# Editing an antibody Fv against a DUF503 protein

The target was a DUF503 domain-containing protein from a Marinimicrobia bacterium, possibly just one domain of it. The site combined helical surface, loops and a short piece of strand.

Target sequence: MAVGILHLELRLLSPRSLKEKRSILKPLKNYLQKTHGVSVAEVEHQDSWQLTGLEIALVSNDRSFLQTALSQLSRSLENKFPVMLSREQVELR

Starting Fv: VH: EVQLQQSGAEVVRSGASVKLSCTASGFGNFFTAYHWVKQRPEKGLEWIGWITQRGSKHYVPKFQGKATMTADTSSNTAYLQLSSLTSEDTAVYYCNAYFFDDDSLDEYWGQGTLVTVSA VL: DIVMTQSQKFMSTSVGDRVSITCKASQNVYVLLAWYQQKPGQSPKLMIYSLDIRHTGVPDRFTGSGSGTDFTLTISNMQSEDLADYFCQQYFMLPQTFGAGTKLELK

Predicted starting complex, target first:
């Protein structure tokens, strides 16, 4: 049994205020939870409308699955939301 | 002063390809992505996709295979190549981008490039 | 894709009138809704963003309003220079999408 943690920093391409950021982030987090079965929280850049730092967690007994599933999330987000990957790191525990 | 300068108008044969350019100048150290937009009078504005300076890109499915976006970081130029041209490709093509200037994000549009596809 | 519908393709108006242009989104786009003005031979000009915020230099006779999926651009005291095409745009999800436009014409 392992826990995969994805540390993800995204640049938000469209928001011009914290209000607009929140309007994108809430559906984005729900999308991750509903579509990919992950737990997600914003952990960095809460006061910036230009950036968000997310921590994303998934549990499985298959470490190869965790690596693959988490490594694909940034592209999934870039394909659906107006965001751009700034930094990505996968950690298995 | 931020500017997006696009290449000049093109008249090209049906079946040929064309490569359009959009050069960014006057911006600070921050740059998001180029967006490409097609406009025909009766069809309005259609978003083609976006490309970052690092080469990450997204195409609307309708334009996959038709459009190829590239970017050259050294010249701050984005390119849009349109292949297998037909009369449906006759349009004005715009680039636009959001630029960061210290404390603000603002939107800039290029002047547009008319592509005319002849039989 | 999120479809943006402007049901009126043309609107006849007179100088001094109050004009309302409508736009409907196929799903909630929150406040990530913009309005553009375009005149012949020119690129689009951003008028309103974030639902109701005027872009720099836009006269205060232009107001954006709406909620959920129904949005309105209102021009109070319409001027001759306001005769143009007006497009709504959602920038909430990819692909970003535009309405087909509403052209203001003189009666």
């Amino acid at each position: 049994m392992a826990v995969g943690i994805l540390h993800l920093e995204l640049r938000l391409l469209s928001p011009r205020s914290l209000k607009e950021k929140r309007s994108i982030l809430k559906p984005l987090k729900n999308y991750l939870q509903k579509t990919h079965g992950v737990s997600v929280a914003e952990v960095e850049h809460q006061d910036s409308w230009q950036l968000t730092g997310l921590e994303i967690a998934l549990v499985s007994n298959d470490r190869s699955f965790l690596q693959t599933a988490l490594s694909q999330l940034s592209r999934s987000l870039e394909n659906k939301f107006p965001v751009m990957l700034s930094r990505e790191q996968v950690e298995l525990r | 002063e931020v500017q997006l300068q696009q290449s000049g108008a093109e008249v090209v044969r049906s079946g040929a390809s064309v490569k359009l350019s959009c050069t960014a100048s006057g911006f600070g150290n921050f740059f998001t992505a180029y967006h490409w937009v097609k406009q025909r009078p009766e069809k309005g504005l259609e978003w083609i996709g976006w490309i970052t300076q690092r080469g990450s890109k997204h195409y609307v499915p309708k334009f996959q295979g038709k459009a190829t976006m590239t970017a050259d970081t050294s010249s701050n130029t984005a390119y849009l190549q349109l292949s297998s041209l037909t009369s449906e490709d006759t349009a004005v093509y715009y680039c636009n981008a959001y630029f960061f200037d210290d404390d603000s994000l603002d939107e800039y549009w290029g002047q547009g490039t008319l592509v005319t596809v002849s039989a | 894709d999120i479809v943006m519908t402007q049901s009126q393709k043309f609107m006849s108006t007179s100088v001094g009138d109050r004009v309302s242009i409508t736009c409907k989104a196929s799903q909630n786009v929150y406040v990530l809704l913009a309005w553009y003005q375009q005149k012949p031979g020119q690129s689009p000009k951003l008028m309103i963003y974030s639902l109701d915020i005027r872009h720099t230099g836009v006269p205060d006779r232009f107001t954006g309003s709406g909620s959920g999926t129904d949005f309105t651009l209102t021009i109070s005291n319409m001027q001759s220079e306001d005769l143009a095409d007006y497009f709504c745009q959602q920038y909430f999800m990819l692909p970003q999408t535009f309405g087909a436009g509403t052209k203001l014409e003189l009666k």

On the target, the site covered the L13–R16 loop, the helix from K19 to P27, the loop residues W49 and Q50, and the E78–M84 stretch. Binder residues are marked VH or VL and numbered sequentially along each chain, without an antibody numbering scheme.

All structures and binding effects here were predicted, and experiments might disagree. Each mutant was compared with the reference, meaning the best design so far. The first reference was the starting Fv, which could not be placed reliably on the target.

## Mutant 1

The edits were VH T to V at position 52, VL L to G at 32 and VL L to M at 94. As a result, predicted affinity fell. Neither design had a dependable pose, so contacts could not explain the drop.

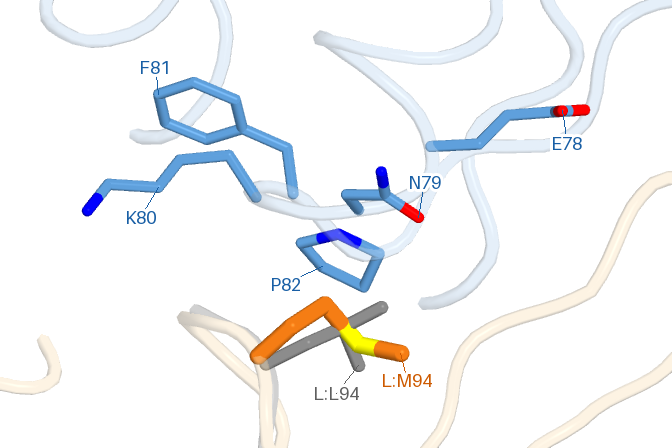
VL L to M at position 94 is shown with target E78–P82, with the old side chain gray, the new one orange and the target blue, as in all close-ups. Here and below, any dashes link polar atoms that lie close in one sampled model; the discussion ignores those that don't recur across predictions.

## Mutant 2

Engineered into the reference, VH Y to V at position 98, VH D to S at 103 and VL S to V at 50 loosened modelled binding. Again there was no trustworthy complex to interpret, and the starting Fv remained the reference.

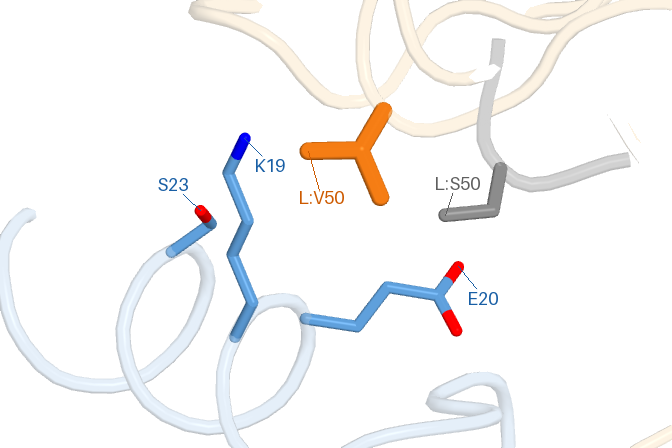
VL S to V at position 50 is shown with target K19, E20 and S23.

## Mutant 3

Next came VH S to K at position 56, VL V to I at 31 and VL F to L at 92. Their computed consequence was a large gain in binding, and this became the reference.

A well-defined pose appeared. VH K56, in CDR-H2, formed a salt bridge with target E78 and lay against M84. VL I31, in CDR-L1, met target K19 and E20, while VL L92, in CDR-L3, covered I24 and P27. Lysine offered reach and charge that serine lacked, and the aliphatic side chains plausibly suited the helix surface, though no single edit could be credited.

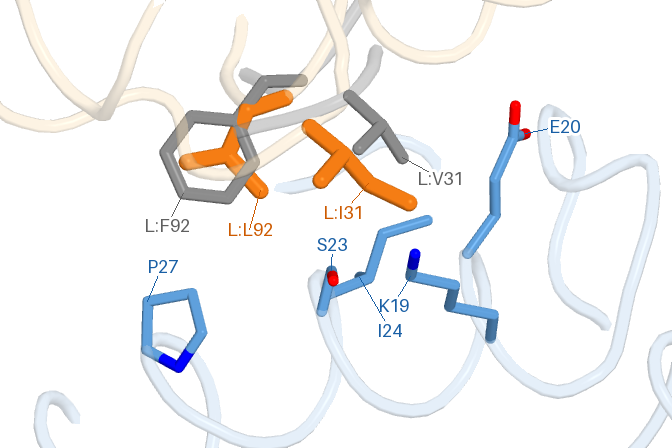
VL F to L at position 92 and V to I at 31 are shown with target K19, E20, S23, I24 and P27.

## Mutant 4

With VL I to D at position 31, L to Y at 32 and M to Q at 93, affinity was estimated to be far below the reference's.

The pose became unreliable. VL I31 and L32 had covered the target helix between K19 and I24, and VL M93 had rested on K80 and F81. Aspartate may have been repelled by target E20, tyrosine may have crowded the helix, and glutamine was a more polar neighbor for F81.

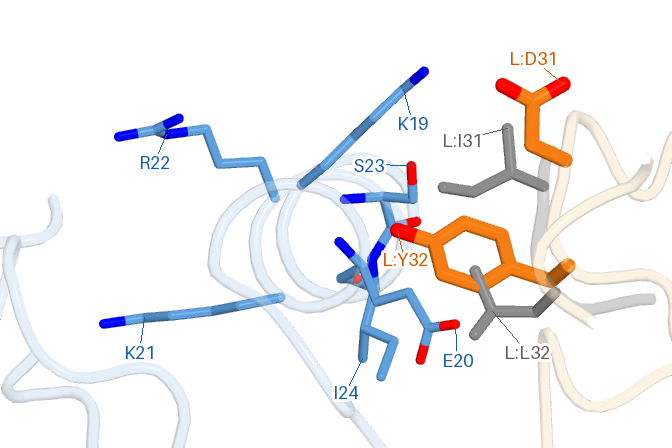
VL L to Y at position 32 and I to D at 31 are overlaid on the earlier pose beside target K19–I24.

## Mutant 5

In predicted binding, VH L to Y at position 105, VL Y to L at 30 and VL Y to D at 49 were a long step backward.

VH L105 and the framework residue VL Y49 had both leaned on target R16, and VL Y30 on K26 and P27. No clear pose survived. Aspartate might seem a natural partner for arginine, but it did not rescue this combination.

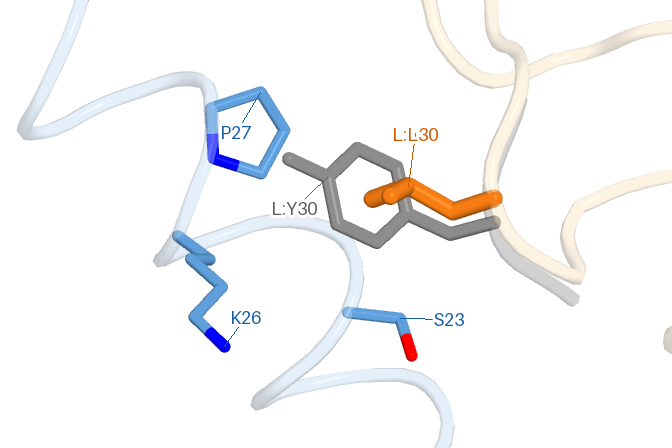
VL Y to L at position 30 is overlaid on the earlier pose beside target S23, K26 and P27.

## Mutant 6

Two CDR-H3 edits, VH Y to H at position 98 and D to S at 103, improved predicted affinity and were carried forward.

VH Y98 had grazed target L13, whereas H98 grazed R16. VH 103 only brushed target W49 either way. Such faint contacts did not explain the gain. The serine edit had also appeared in mutant 2, so that loss had been a poor guide to its prospects in another background.

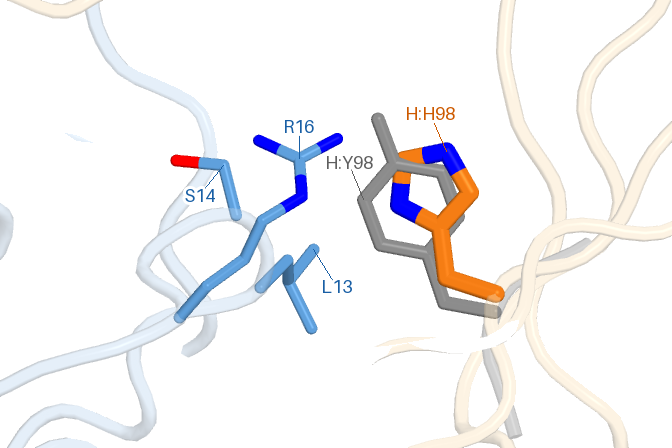
VH Y to H at position 98 is shown with target L13, S14 and R16.

## Mutant 7

As a result of VH D to N at position 102 and VL I to F at 31, much predicted affinity was lost.

VH 102 gave up a marginal contact with target W49. VL F31 kept the isoleucine's contacts with target K19 and E20 and added S23. Touching more of the target evidently did not ensure a better fit. The ring may have been awkward there, although the lost VH charge could also have mattered.

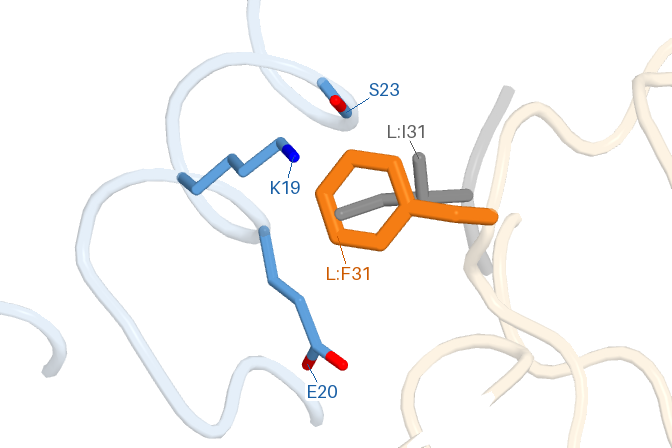
VL I to F at position 31 is shown with target K19, E20 and S23.

## Mutant 8

Built into the reference, VH H to F at position 58, VL L to Y at 94 and VL Q to Y at 96 tightened modelled binding. All three were kept.

VH F58 stayed against target N79. VL Y94 retained the leucine's contacts with target K80, F81 and P82, including a main-chain hydrogen bond to the K80 backbone. VL Y96 lightly touched target S14 as well as P82. A backbone hydrogen bond between VL S50 and target E20 disappeared. With the partners so little changed, the rings perhaps just filled the space better.

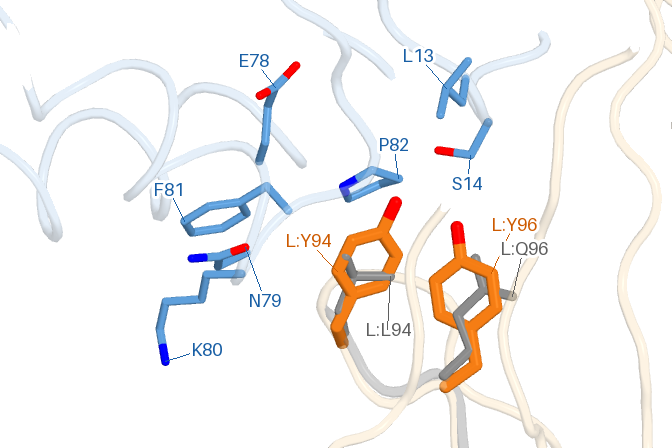
VL L to Y at position 94 and Q to Y at 96 are shown with target L13, S14 and E78–P82.

## Mutant 9

For VH F to L at position 58, VH F to S at 100 and VL Y to S at 30, the computed consequence was a large loss of binding.

VH L58 only skimmed target E78 and N79, VH 100 left L13, and VH W50 came off M84. VL S30 hydrogen-bonded to target S23, but the tyrosine had spanned S23, K26 and P27. One exposed hydrogen bond was probably poor compensation for three aromatic rings.

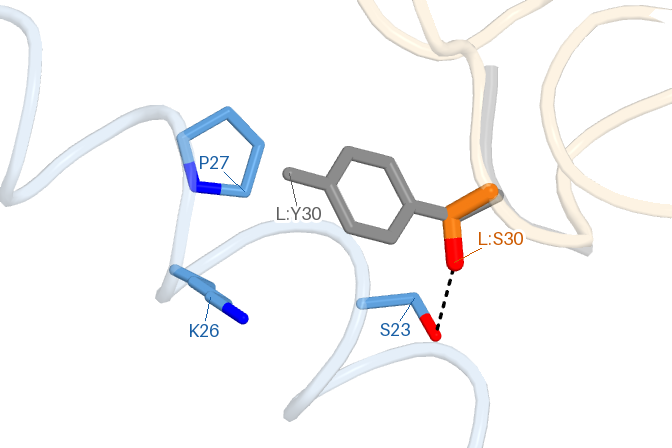
VL Y to S at position 30 is shown with target S23, K26 and P27.

## Mutant 10

The mutant with VH A to G at position 33, VH F to S at 100 and VL Y to T at 30 had a lower estimated affinity than the reference.

VH 33 made no lasting target contact in either form. VH S100 traded target L13 for glancing contacts with W49 and Q50, and VL T30 reached only P27. Target S23 passed from VL L32 to VL I31. VH W50 again left target M84, hinting that the shared serine edit had disturbed nearby packing.

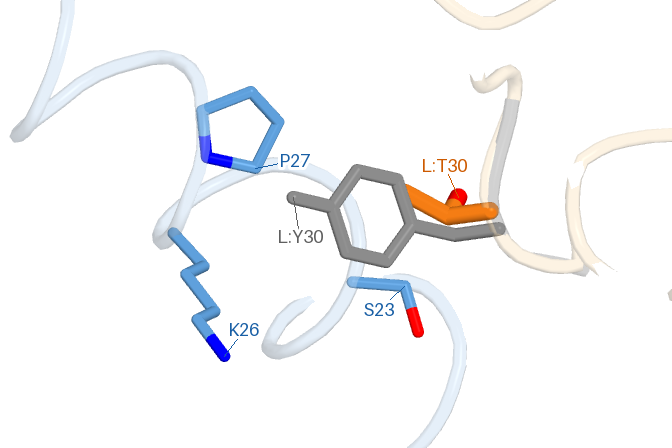
VL Y to T at position 30 is shown with target S23, K26 and P27.

## Mutant 11

In modelled binding, VL Y to A at position 49 and Y to K at 94 were a step back.

VL A49 still touched target R16. VL K94 kept its backbone bond to target K80 and its contact with F81, gained N79 and a hydrogen bond to the E78 backbone, but lost P82. VH H98 picked up a hydrogen bond to target S14, and VH F100 moved from L13 to W49. The new polar contacts apparently did not repay the lost aromatic surface.

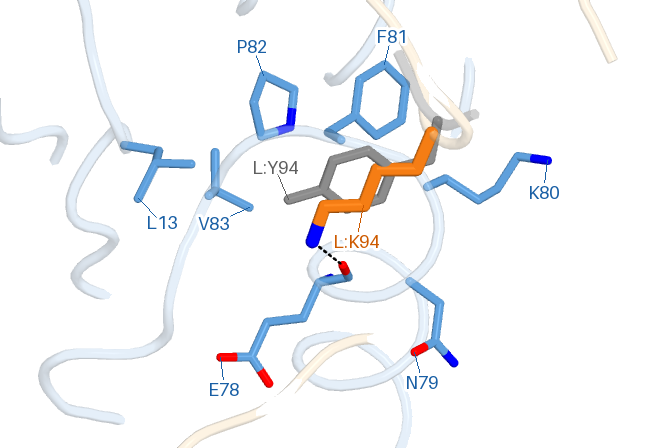
VL Y to K at position 94 is shown with target L13 and E78–V83.

## Mutant 12

The edits VH K to H at position 56, VL I to F at 31 and VL L to W at 92 greatly weakened predicted affinity.

The complex could no longer be placed with confidence. Histidine, shorter and mostly neutral, was unlikely to replace the salt bridge to target E78. The two large rings may also have overfilled the spots beside target K19 and E20, and over I24 and P27.

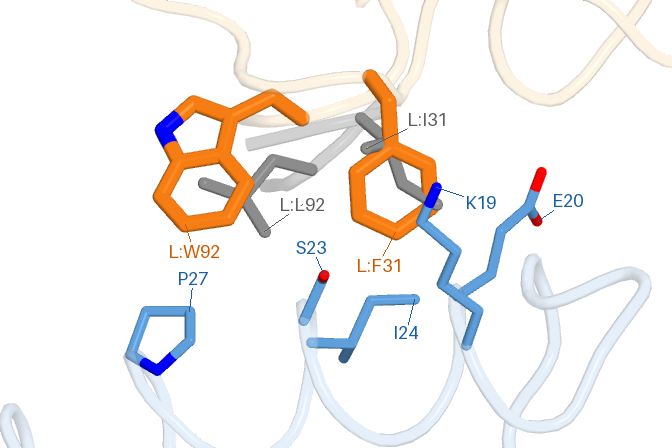
VL L to W at position 92 and I to F at 31 are shown with target K19, E20, S23, I24 and P27.

## Mutant 13

Following VL Y to L at position 30, S to R at 50 and Y to W at 94, predicted affinity dropped sharply.

No reliable pose remained. The edits had disturbed three contact points at once: VL Y30 along the target helix, the VL S50 hydrogen bond to E20, and VL Y94 against K80–P82. Arginine and tryptophan may have needed more room than was available.

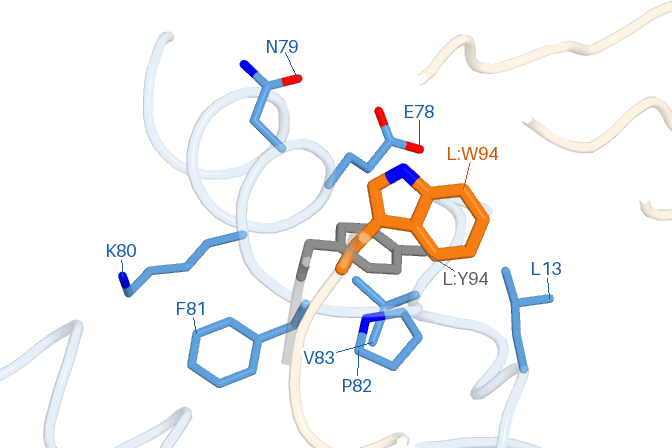
VL Y to W at position 94 is shown with target L13 and E78–V83.

## Mutant 14

Introduced together, VH E to Y at position 107, VL I to W at 31 and VL S to R at 50 loosened modelled binding substantially.

The pose shifted. VL R50 formed a salt bridge with target E20 and a hydrogen bond to the S14 backbone, but sat close to the like-charged R16. VL W31 left target K19 for E20, S23 and I24, and VH 107 lost its faint contact with R16. VH W50 came off target L13 and M84, and VH K56 off M84. The added bulk seemed to have cost packing across the interface.

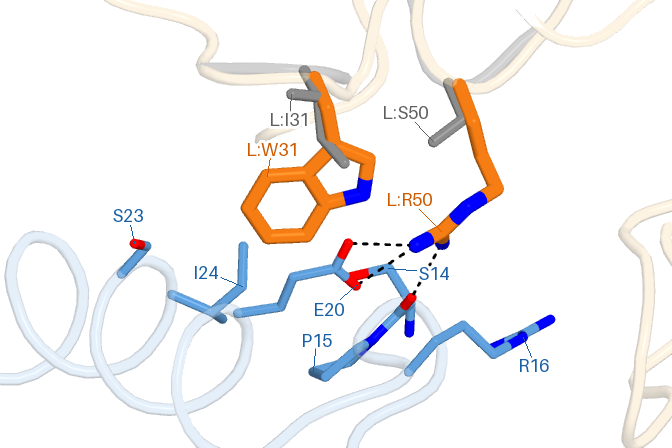
VL I to W at position 31 and S to R at 50 are shown with target S14–R16, E20, S23 and I24, with the old binder overlaid on the new pose.

## Mutant 15

For VH K to I at position 56, VL Y to H at 49 and VL L to Y at 92, the computed result was a large loss of binding.

The pose became uncertain. Isoleucine could not pair with target E78, and histidine offered R16 a smaller ring. Tyrosine at VL 92 probably fitted target I24 and P27 less well than leucine had.

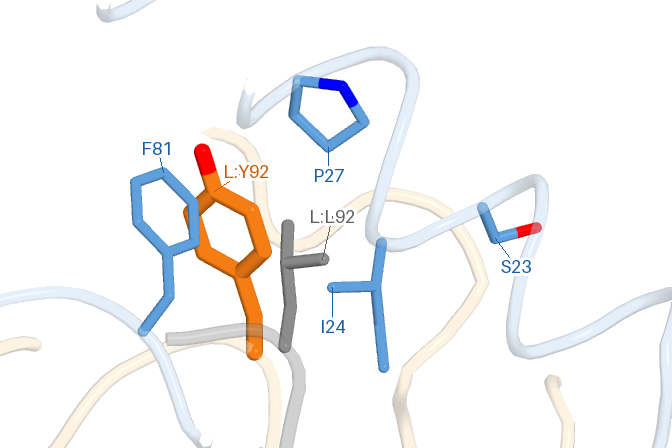
VL L to Y at position 92 is shown with target S23, I24, P27 and F81.

## Mutant 16

With VH F to Y at position 100, VL I to V at 31 and VL L to F at 92, estimated affinity was much lower than the reference's.

Both VL edits restored starting residues and kept the same helix partners. VH 100 moved from target L13 to R16 and W49, VL Y91 gained S14, and VL Y30 lost K26. These changes did not obviously explain so large a drop. Still, VH K56 was present, so its salt-bridging side chain was not enough to sustain the predicted affinity.

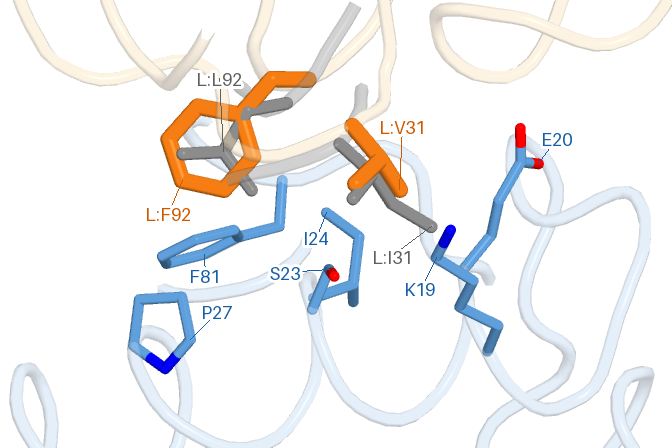
VL L to F at position 92 and I to V at 31 are shown with target K19, E20, S23, I24, P27 and F81.

## Mutant 17

In predicted binding, VH L to F at position 105, VL L to F at 92 and VL Y to S at 96 were a major setback.

No dependable pose was found. VH L105 had rested against target R16 and hydrogen-bonded to it through the backbone, while VL Y96 had brushed S14 and P82. An aromatic replacement for VL L92 again accompanied a large loss, suggesting limited room over target I24 and P27.

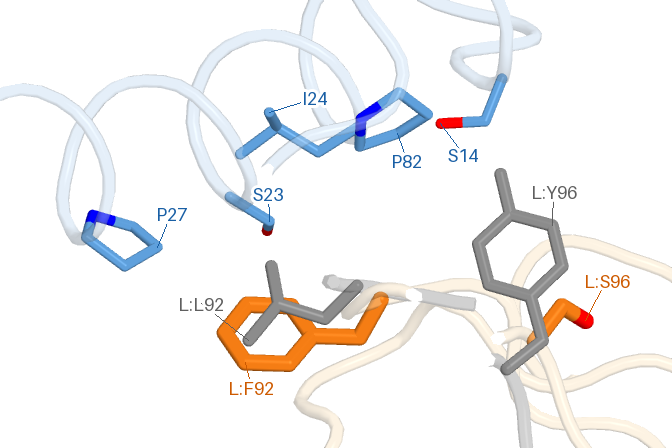
VL L to F at position 92 and Y to S at 96 are shown with target S14, S23, I24, P27 and P82.

## Mutant 18

The edits VH F to I at position 31, VH S to N at 103 and VL M to Y at 93 improved predicted affinity, giving a new reference.

VL Y93 kept the methionine's contacts with target K80 and F81, and VL L92 now reached F81 too. VH 103 still only brushed target W49. VH 31 lost target L13 and M84, and VH F100 also left L13. A better fit around F81 may have outweighed those losses, but the edits were not separated.

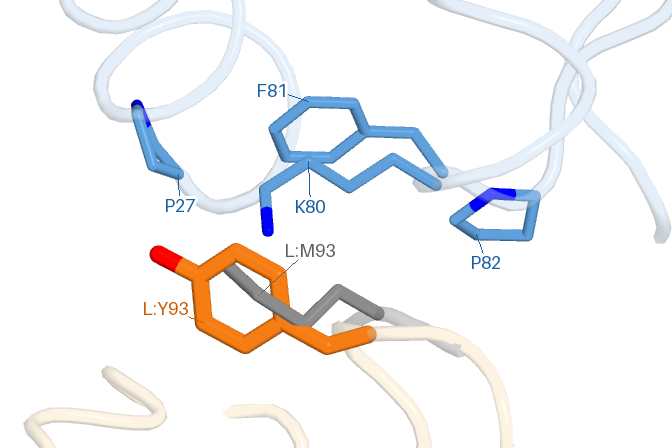
VL M to Y at position 93 is shown with target P27, K80, F81 and P82.

## What the predictions favored

Mutant 18 was the best design overall, with a confidently modelled interface and far better predicted binding than the start. It combined the edits of mutants 3, 6, 8 and 18.

Final Fv: VH: EVQLQQSGAEVVRSGASVKLSCTASGFGNFITAYHWVKQRPEKGLEWIGWITQRGKKFYVPKFQGKATMTADTSSNTAYLQLSSLTSEDTAVYYCNAHFFDDNSLDEYWGQGTLVTVSA VL: DIVMTQSQKFMSTSVGDRVSITCKASQNVYILLAWYQQKPGQSPKLMIYSLDIRHTGVPDRFTGSGSGTDFTLTISNMQSEDLADYFCQQYLYYPYTFGAGTKLELK

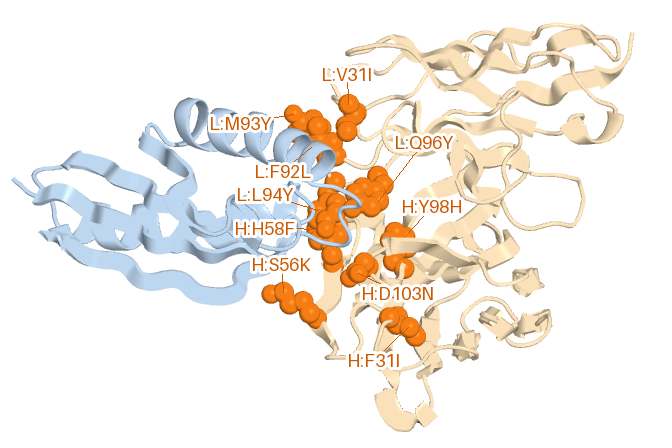
The final complex shows the target in pale blue and the binder in pale orange, with side chains that differ from the start as orange spheres.

On the target helix, the predictions favored mid-sized aliphatic side chains at VL I31, L32 and L92, and the ring of VL Y30 across S23, K26 and P27. Target E20 took hydrogen bonds from VL S50 and Y91.

Around target N79–P82, they favored aromatics: VH F58 and VL Y93, Y94 and Y96, with a backbone bond from VL 94 to K80. The long, positive VH K56 paired with target E78, while VH W50 covered L13 and M84. Target S14 met VH T32, H98 and L105, and R16 lay against VH L105 and VL Y49, with a salt bridge to VH E107.

Since edits always came in groups, these preferences were inferences. The predictions argued against aromatics at VL 31 and 92, arginine at VL 50, removing the charge at VH 56, and trading the rings at VL 30 or 94 for polar side chains, even when a new hydrogen bond formed.